A tryptophan sits on a loop at this binding site, offering a binder both a broad aromatic face and backbone atoms for hydrogen bonding. It belongs to the target, a bacterial MIP18 family-like domain-containing protein. Every structure here is a model of the complex, and every binding outcome is a prediction drawn from such models.

Target sequence: MSDANTPMEGTPLIQPSTTDHPLYDNVVEACRSVYDPEIPVNIQDLGLIYTIKINDENEVKVLMSLTAPGCPVAGEMPGWVADAIEPLAGVKTVDVELVWEPQWGMDMMSDEARLELGFM

Starting binder, a 66-residue minibinder: SLSDEVRRKIRDFLEFAIYYQNYFVNYQKGLGSREELEKLEREYEKWRKFMRKVIKEWREKKRRQQ

Backbone model:
């Protein structure tokens, strides 16, 4: 049997977001309201939001990671993200999925976050 | 703004967190040992408690300066 189900080499690990959708900027701003409890930077600027997909029916899918597995944070933060997005006008549904690949690293932070934390 | 001391603590915390995350991901793939993972988890919890105090104190100092 062939290995036809093996992922193709070179496939991007982070899928593209639907940046041209009318709700995209509002969803990004909602993510900026969610903070990591041990780091004084919002999760968007930390680079924890990997992908935001929004379809034509305004259903939002978010792929995100965490800086490390921790029982309360791993079980709670996707809910905090969903709670921030759900009340936005026009949003029909929100599904937030926690992923561990690619592994989060400091190079994923925004320039603003790196400057604030003194990594530049 | 954050002081150099607080920034250094955040950097050290993140370096540990990245190491722990990598170990955790590899452990899910059948690599490493449960004993070491549990040690890292305990160290991570100590870091979390420490950082919450650091950030709480920084926020209180910032409020008093306003």
């Amino acid at each position: 049997m062939s290995d036809a189900n093996t992922p193709m080499e070179g496939t991007p690990l982070i899928q593209p977001s639907t940046t041209d959708h009318p709700l995209y900027d509002n969803v990004v701003e909602a993510c900026r309201s969610v903070y990591d409890p041990e780091i004084p930077v919002n999760i968007q600027d930390l680079g924890l939001i990997y992908t935001i997909k929004i379809n034509d029916e305004n259903e939002v899918k978010v792929l995100m990671s965490l800086t490390a597995p921790g029982c309360p944070v791993a079980g709670e933060m996707p809910g905090w993200v969903a709670d921030a997005i759900e009340p936005l006008a026009g949003v029909k549904t929100v599904d937030v999925e926690l992923v561990w690949e690619p592994q989060w690293g400091m190079d994923m932070m925004s320039d603003e976050a790196r400057l604030e934390l003194g990594f530049m | 703004s954050l002081s150099d001391e607080v920034r250094r603590k955040i950097r050290d915390f993140l370096e540990f967190a990245i190491y722990y995350q990598n170990y955790f991901v590899n452990y899910q793939k059948g690599l490493g040992s449960r004993e070491e993972l549990e040690k890292l988890e305990r160290e991570y919890e100590k870091w979390r408690k420490f950082m919450r105090k650091v950030i709480k104190e920084w926020r209180e100092k910032k409020r008093r300066q306003q």

That tryptophan is the target's Trp104, and the site around it is mostly loops. The binder lays two helices against it. Each mutant is made from, and compared with, the parent sequence, meaning the best design so far.

We begin with lysine in place of Arg48, on the binder's second helix, where the arginine forms a salt bridge with the target's Glu38. The mutant's predicted affinity stays level with the parent's. Lysine rests against Glu38 without the bridge, which suggests that this ion pair is dispensable.

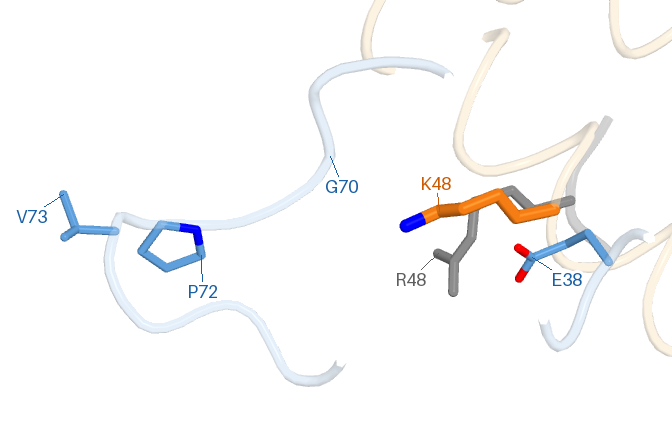
Lysine in place of Arg48 near the target's Glu38 and Pro72, with the old side chain gray, the new one orange and target residues blue. Dashes in these pictures mark polar contacts in a single prediction; the description keeps to bonds found in a majority of the models.

The next mutant combines lysine in place of Arg48 with histidine in place of Arg52, a turn further along. Both arginines form salt bridges with the target's Glu38. The prediction is about the same binding. Neither bridge survives, though the histidine hydrogen-bonds to Glu38, so a neutral polar partner may be enough for this acid.

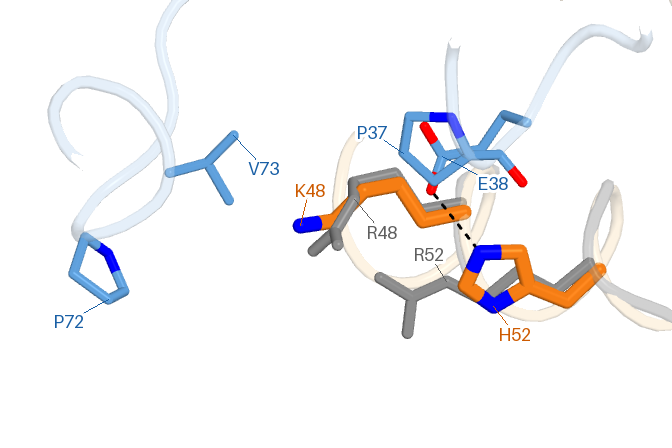
Lysine and histidine in place of Arg48 and Arg52, with the target's Pro37, Glu38 and Pro72.

Now consider leucine in place of Tyr44, a second-helix residue lying against the target's Ala68. This mutant is predicted to bind less strongly. Leucine only grazes Ala68 and Pro69, and the binder's Tyr20 and Ile18 lose contact with the target's Ala68 and Trp104, respectively. The shorter side chain apparently cannot reach the loop as the ring does.

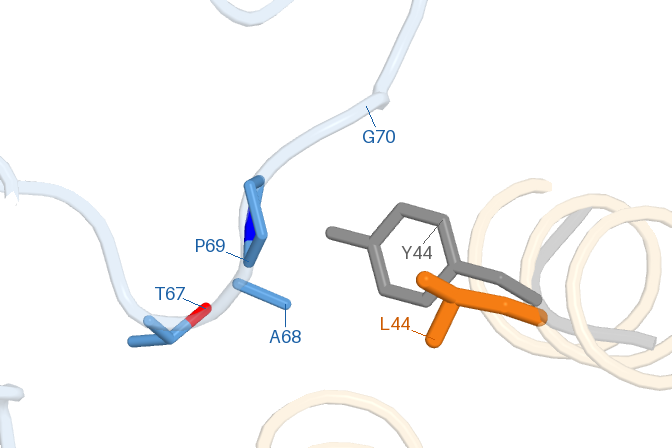
Leucine in place of Tyr44 beside the target's Ala68 and Pro69.

On the first helix, glutamine goes in place of Leu14, which nestles among the target's Ile39, Thr67, Trp104, Met106 and Phe119. Predicted affinity sinks far below the parent's. The model finds no reliable placement for the binder, so there are no new contacts to read. Burying an amide in a largely nonpolar pocket would cost it its hydrogen bonds to water, a likely explanation.

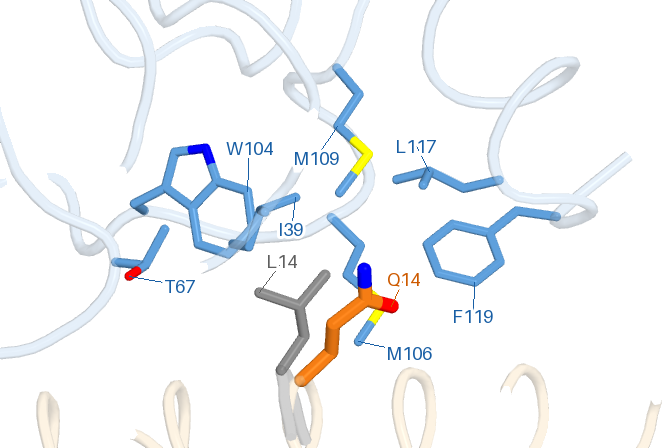
Glutamine in place of Leu14, laid onto the parent's pose among the target's Ile39, Trp104, Met106 and Phe119.

Two substitutions follow together: phenylalanine in place of Leu2, in the binder's opening loop against the target's Pro40, and lysine in place of Phe13, on the first helix against the target's Glu38 and Ile39. The model has this mutant binding about as well as the parent. Phe2 extends to the target's Glu116 and Leu117, while Lys13 forms a salt bridge with Glu38 and still touches Ile39. Both changes may be neutral, or they may cancel.

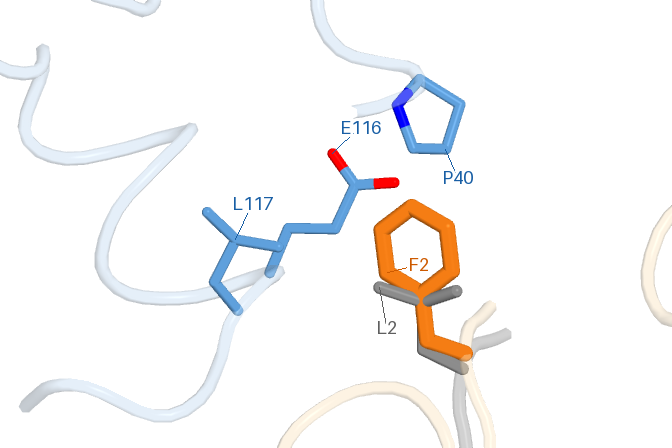
Phenylalanine in place of Leu2, with the target's Pro40, Glu116 and Leu117.

Histidine in place of Phe13 alters that neighbor of the target's Glu38 and Ile39 on its own. The mutant is expected to bind about as strongly as the parent. Histidine trades the packing for a hydrogen bond to Glu38. Lying between an acid and a hydrophobic residue, this position seems to accept either chemistry.

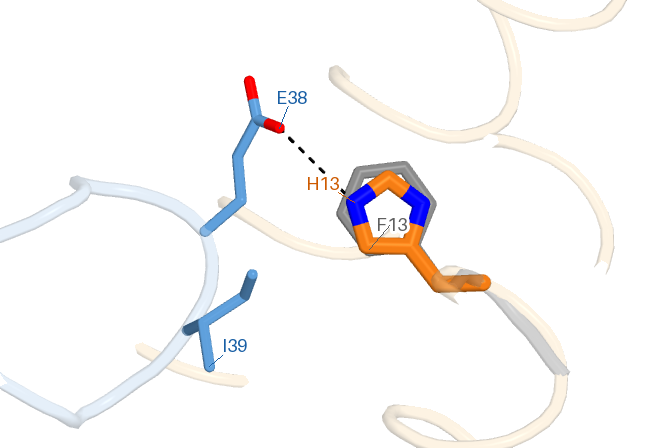
Histidine in place of Phe13 beside the target's Glu38 and Ile39.

Next is arginine in place of Gln21, on the first helix. The glutamine hydrogen-bonds to the target's backbone at Leu66, Thr67 and Trp104, and touches Pro69, Trp100 and Gln103. Computed affinity rises above the parent's. Arginine hydrogen-bonds to the target's Ser65 and the backbone of Leu66 and Trp100, while lying along Thr67 to Pro69, Gln103 and Trp104. Its length and spread of donors plausibly let it span these two loops better. Arg21 is carried forward.

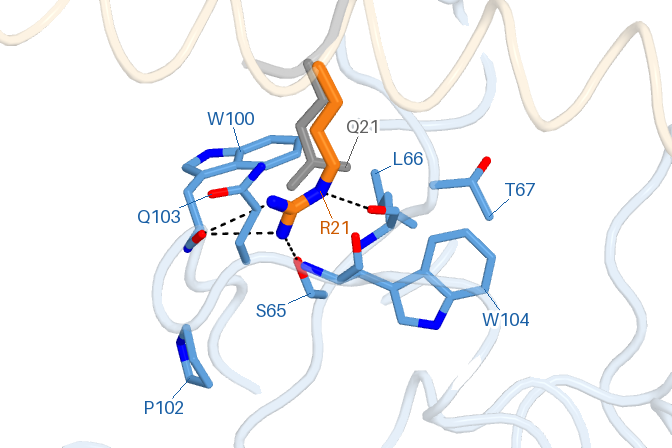
Arginine in place of Gln21 among the target's Ser65, Leu66, Trp100 and Trp104.

One turn on comes tryptophan in place of Phe24, whose ring now rests on the target's Pro69 and Trp100. Binding is expected to be about the same. Tryptophan keeps both partners, so the extra ring area appears to fit without adding anything.

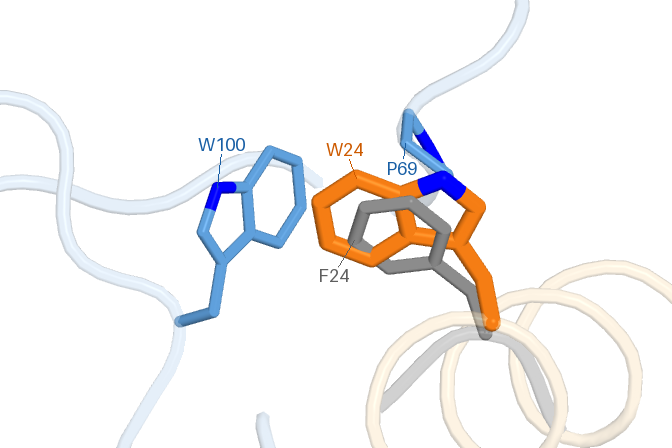
Tryptophan in place of Phe24 against the target's Pro69 and Trp100.

Leucine in place of Tyr44 returns in the new parent, where the tyrosine still lies on the target's Ala68. The mutant is predicted to bind less strongly. Leucine again scarcely reaches the loop, and the binder's Tyr20 again loses Ala68. The binder's Arg48 exchanges its salt bridge with Glu38 for a bond to the Ala68 backbone, evidently too little to compensate. The repeat strengthens the case for tyrosine's reach.

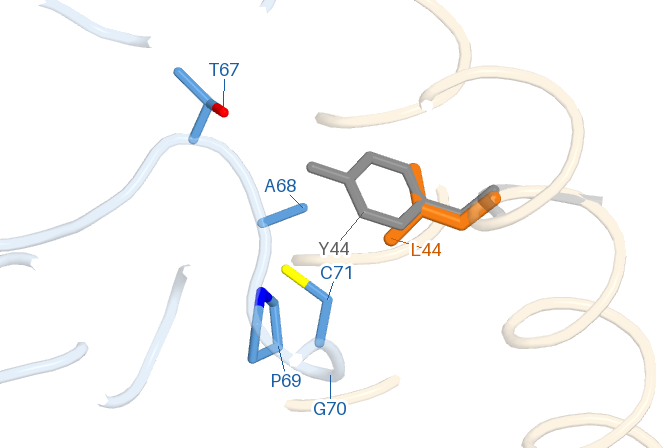
Leucine in place of Tyr44 along the target's loop from Thr67 to Cys71.

Valine in place of Glu15 changes a first-helix residue that just brushes the target's Met106. Modeled affinity holds at the parent's level. Valine makes equally little contact, so a nonpolar side chain seems to have nothing to gain here.

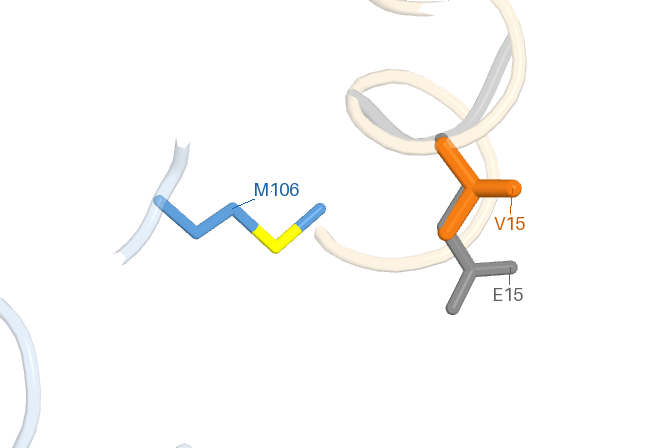
Valine in place of Glu15 near the target's Met106.

Another pair puts aspartate in place of Asn22, which hydrogen-bonds from the first helix to the target's Gln103, and valine in place of Ile55, which leans from the second onto the target's Pro40. The prediction is weaker binding. Val55 keeps Pro40, while Asp22 loses the hydrogen bond. Aspartate lacks the amide's donor, which makes it a suspect, but the two substitutions cannot be separated.

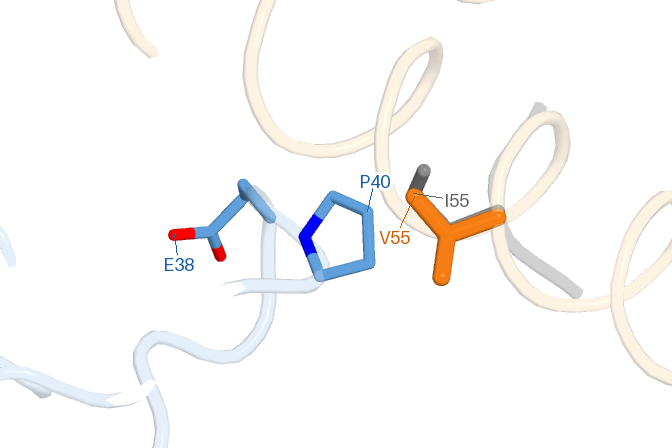
Valine in place of Ile55, with the target's Glu38 and Pro40.

Alanine in place of Glu15 revisits the binder's glancing contact with the target's Met106. This mutant is predicted to bind about as strongly as the parent. Alanine also hardly touches the methionine, supporting the view that this side chain contributes little to the interface.

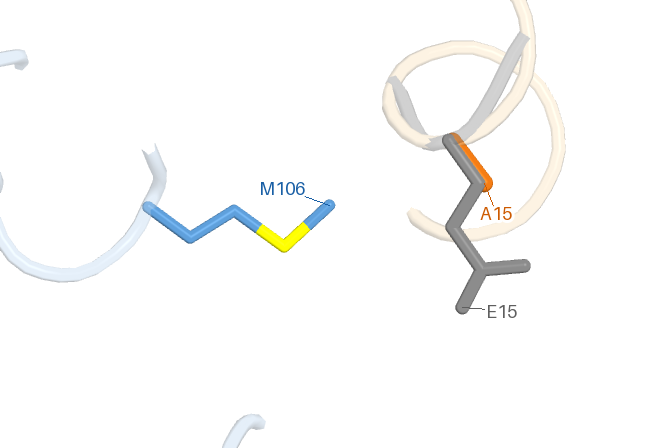
Alanine in place of Glu15 near the target's Met106.

Tryptophan in place of Phe13 enlarges the binder's ring beside the target's Glu38 and Ile39. Predicted affinity falls far below the parent's. The same partners remain, and the binder's Trp58 even gains the target's Pro40, so the contacts do not explain the drop. Since histidine and lysine were tolerated in an earlier parent, excess bulk is a reasonable guess.

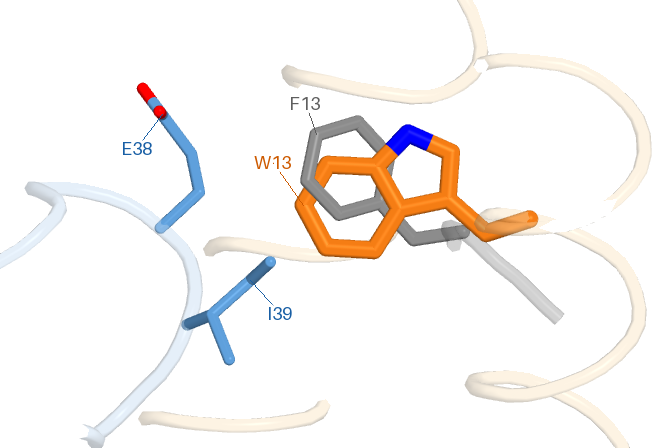
Tryptophan in place of Phe13 beside the target's Glu38 and Ile39.

Then come tyrosine in place of Arg21, the link between the target's Ser65 and Trp100 loops, and lysine in place of Glu41, a second-helix residue with no steady target contact. The model predicts much weaker binding. Tyr21 keeps the bonds to Ser65 and Trp100 but loses Leu66 and Trp104, and the binder's Phe24 slips off Trp100. Lys41 merely skims the target's Gly70. A rigid ring may sit awkwardly where the flexible arginine lay, although the lysine could share the blame.

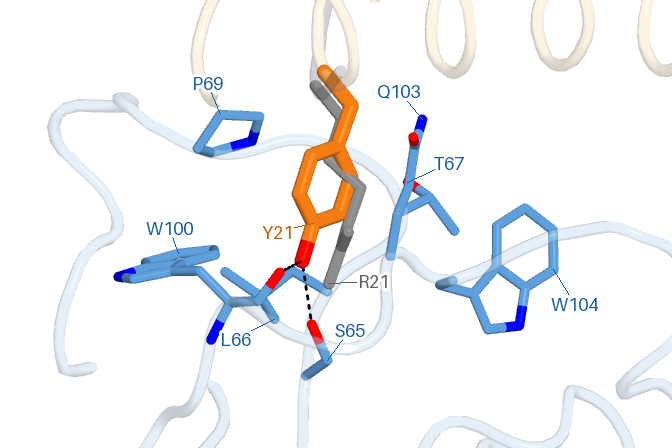
Tyrosine in place of Arg21 among the target's Ser65, Leu66, Trp100 and Trp104.

Phenylalanine goes in place of Leu14, the binder's contact with the target's Ile39, Trp104, Met106 and Phe119. The mutant is predicted to bind more strongly. The ring keeps the first three partners and reaches the target's Leu46 and Met109, suggesting that it fills nonpolar space leucine left empty. The binder's Leu2 and Ile10 come off the target's Pro40, yet the net change is favorable, and Phe14 joins the parent sequence.

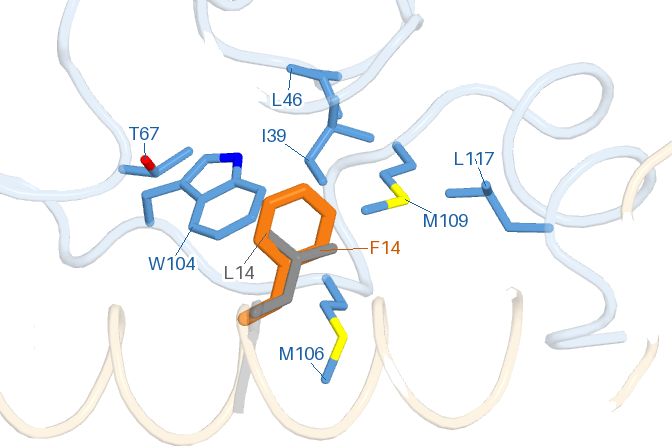
Phenylalanine in place of Leu14 among the target's Ile39, Leu46, Trp104, Met106 and Met109.

Near the start of the first helix, serine goes in place of Arg7 and tyrosine in place of Ile10. The arginine bonds to the target's Glu116 backbone and touches Leu117, while the isoleucine touches Ile39 and Leu117. Computed affinity climbs above the parent's. Ser7 hydrogen-bonds to the target's backbone at Leu117 and Gly118, and Tyr10 bonds to the Glu38 backbone while covering Ile39, Pro40 and Phe119. The binder's Leu2 also gains a backbone-to-backbone bond with Glu116. The small serine may let the target's tail approach as tyrosine fills the adjoining space. Credit belongs to the pair, and both are kept.

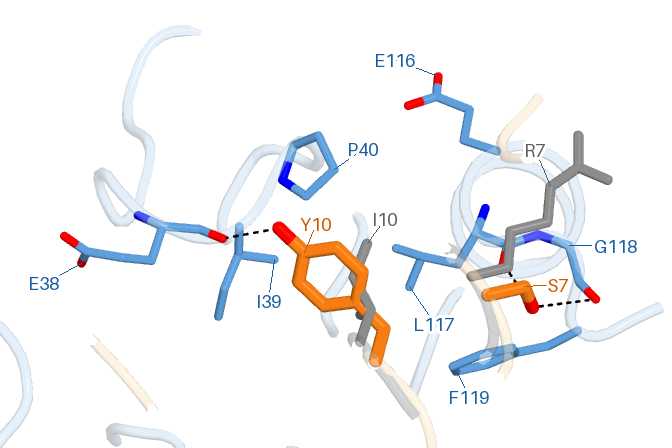
Serine and tyrosine in place of Arg7 and Ile10, with the target's Glu38 to Pro40 and Glu116 to Phe119.

Valine in place of Phe24 removes the binder's ring from the target's Pro69 and Trp100. The predicted result is far weaker binding. Valine retains only Pro69, and the binder's Val25 loses Trp100 too. Given that tryptophan was tolerated, this position probably needs a large, flat side chain to cover both residues.

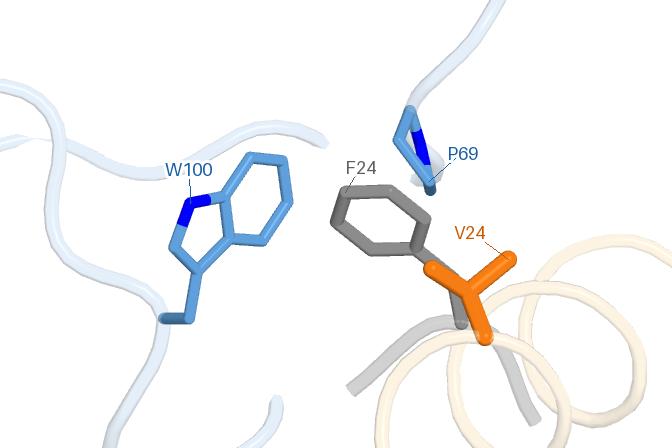
Valine in place of Phe24 beside the target's Pro69 and Trp100.

Phenylalanine in place of Tyr10 deletes just the hydroxyl from a residue that bonds to the target's Glu38 backbone and covers Ile39, Pro40 and Phe119. This mutant is expected to bind less strongly. The ring stays on Ile39 and Pro40 and swaps Phe119 for Leu117, but the hydrogen bond is gone, as is the bond from the binder's Ser7 to the target's Gly118. The hydroxyl likely helps anchor this end of the helix.

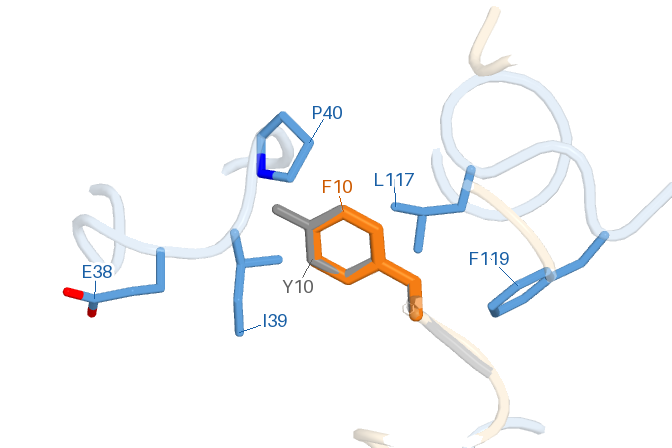
Phenylalanine in place of Tyr10 among the target's Glu38, Ile39, Pro40, Leu117 and Phe119.

Histidine in place of Phe14 changes the ring now enclosed by the target's Ile39, Trp104, Met106, Met109, Leu117 and Phe119. Predicted affinity drops far below the parent's. As with glutamine, no trustworthy arrangement of the complex emerges. A ring alone seems insufficient if it brings polar atoms into this pocket.

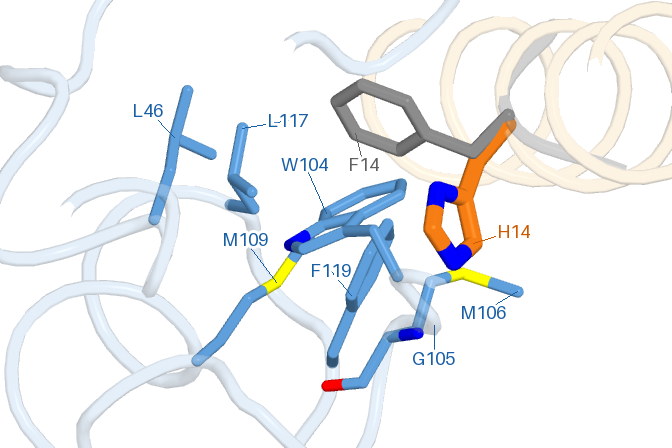
Histidine in place of Phe14, laid onto the parent's pose among the target's Trp104, Met106, Met109, Leu117 and Phe119.

The best design overall carries Ser7, Tyr10, Phe14 and Arg21. It is predicted to bind far better than the starting binder, and its interface is modeled with confidence.

Final binder: SLSDEVSRKYRDFFEFAIYYRNYFVNYQKGLGSREELEKLEREYEKWRKFMRKVIKEWREKKRRQQ

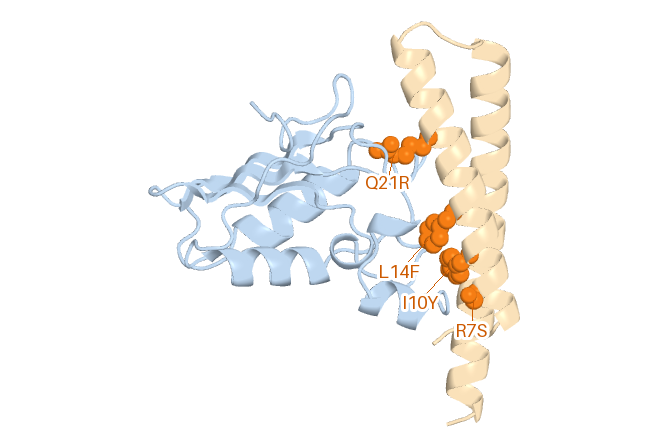
The final complex, with the target pale blue, the binder pale orange and the side chains that differ from the start as orange spheres.

For this target, the predictions favor an interface carried mainly by the binder's first helix. Position 14 wants a large nonpolar side chain, phenylalanine over leucine, in the pocket beside the target's Trp104. Position 21 favors arginine, with donors that reach the target's Ser65 and nearby loop backbone. Position 10 favors tyrosine with its hydroxyl, alongside serine at 7. Aromatic rings suit position 24, over the target's Pro69 and Trp100, and position 44, against its Ala68.

The models leave more freedom at binder position 15 and in the salt bridges from positions 48 and 52. They argue against polar side chains at 14, smaller aliphatic ones at 24 and 44, and tryptophan at 13. Tyrosine at 21 with lysine at 41, and aspartate at 22 with valine at 55, are disfavored as pairs.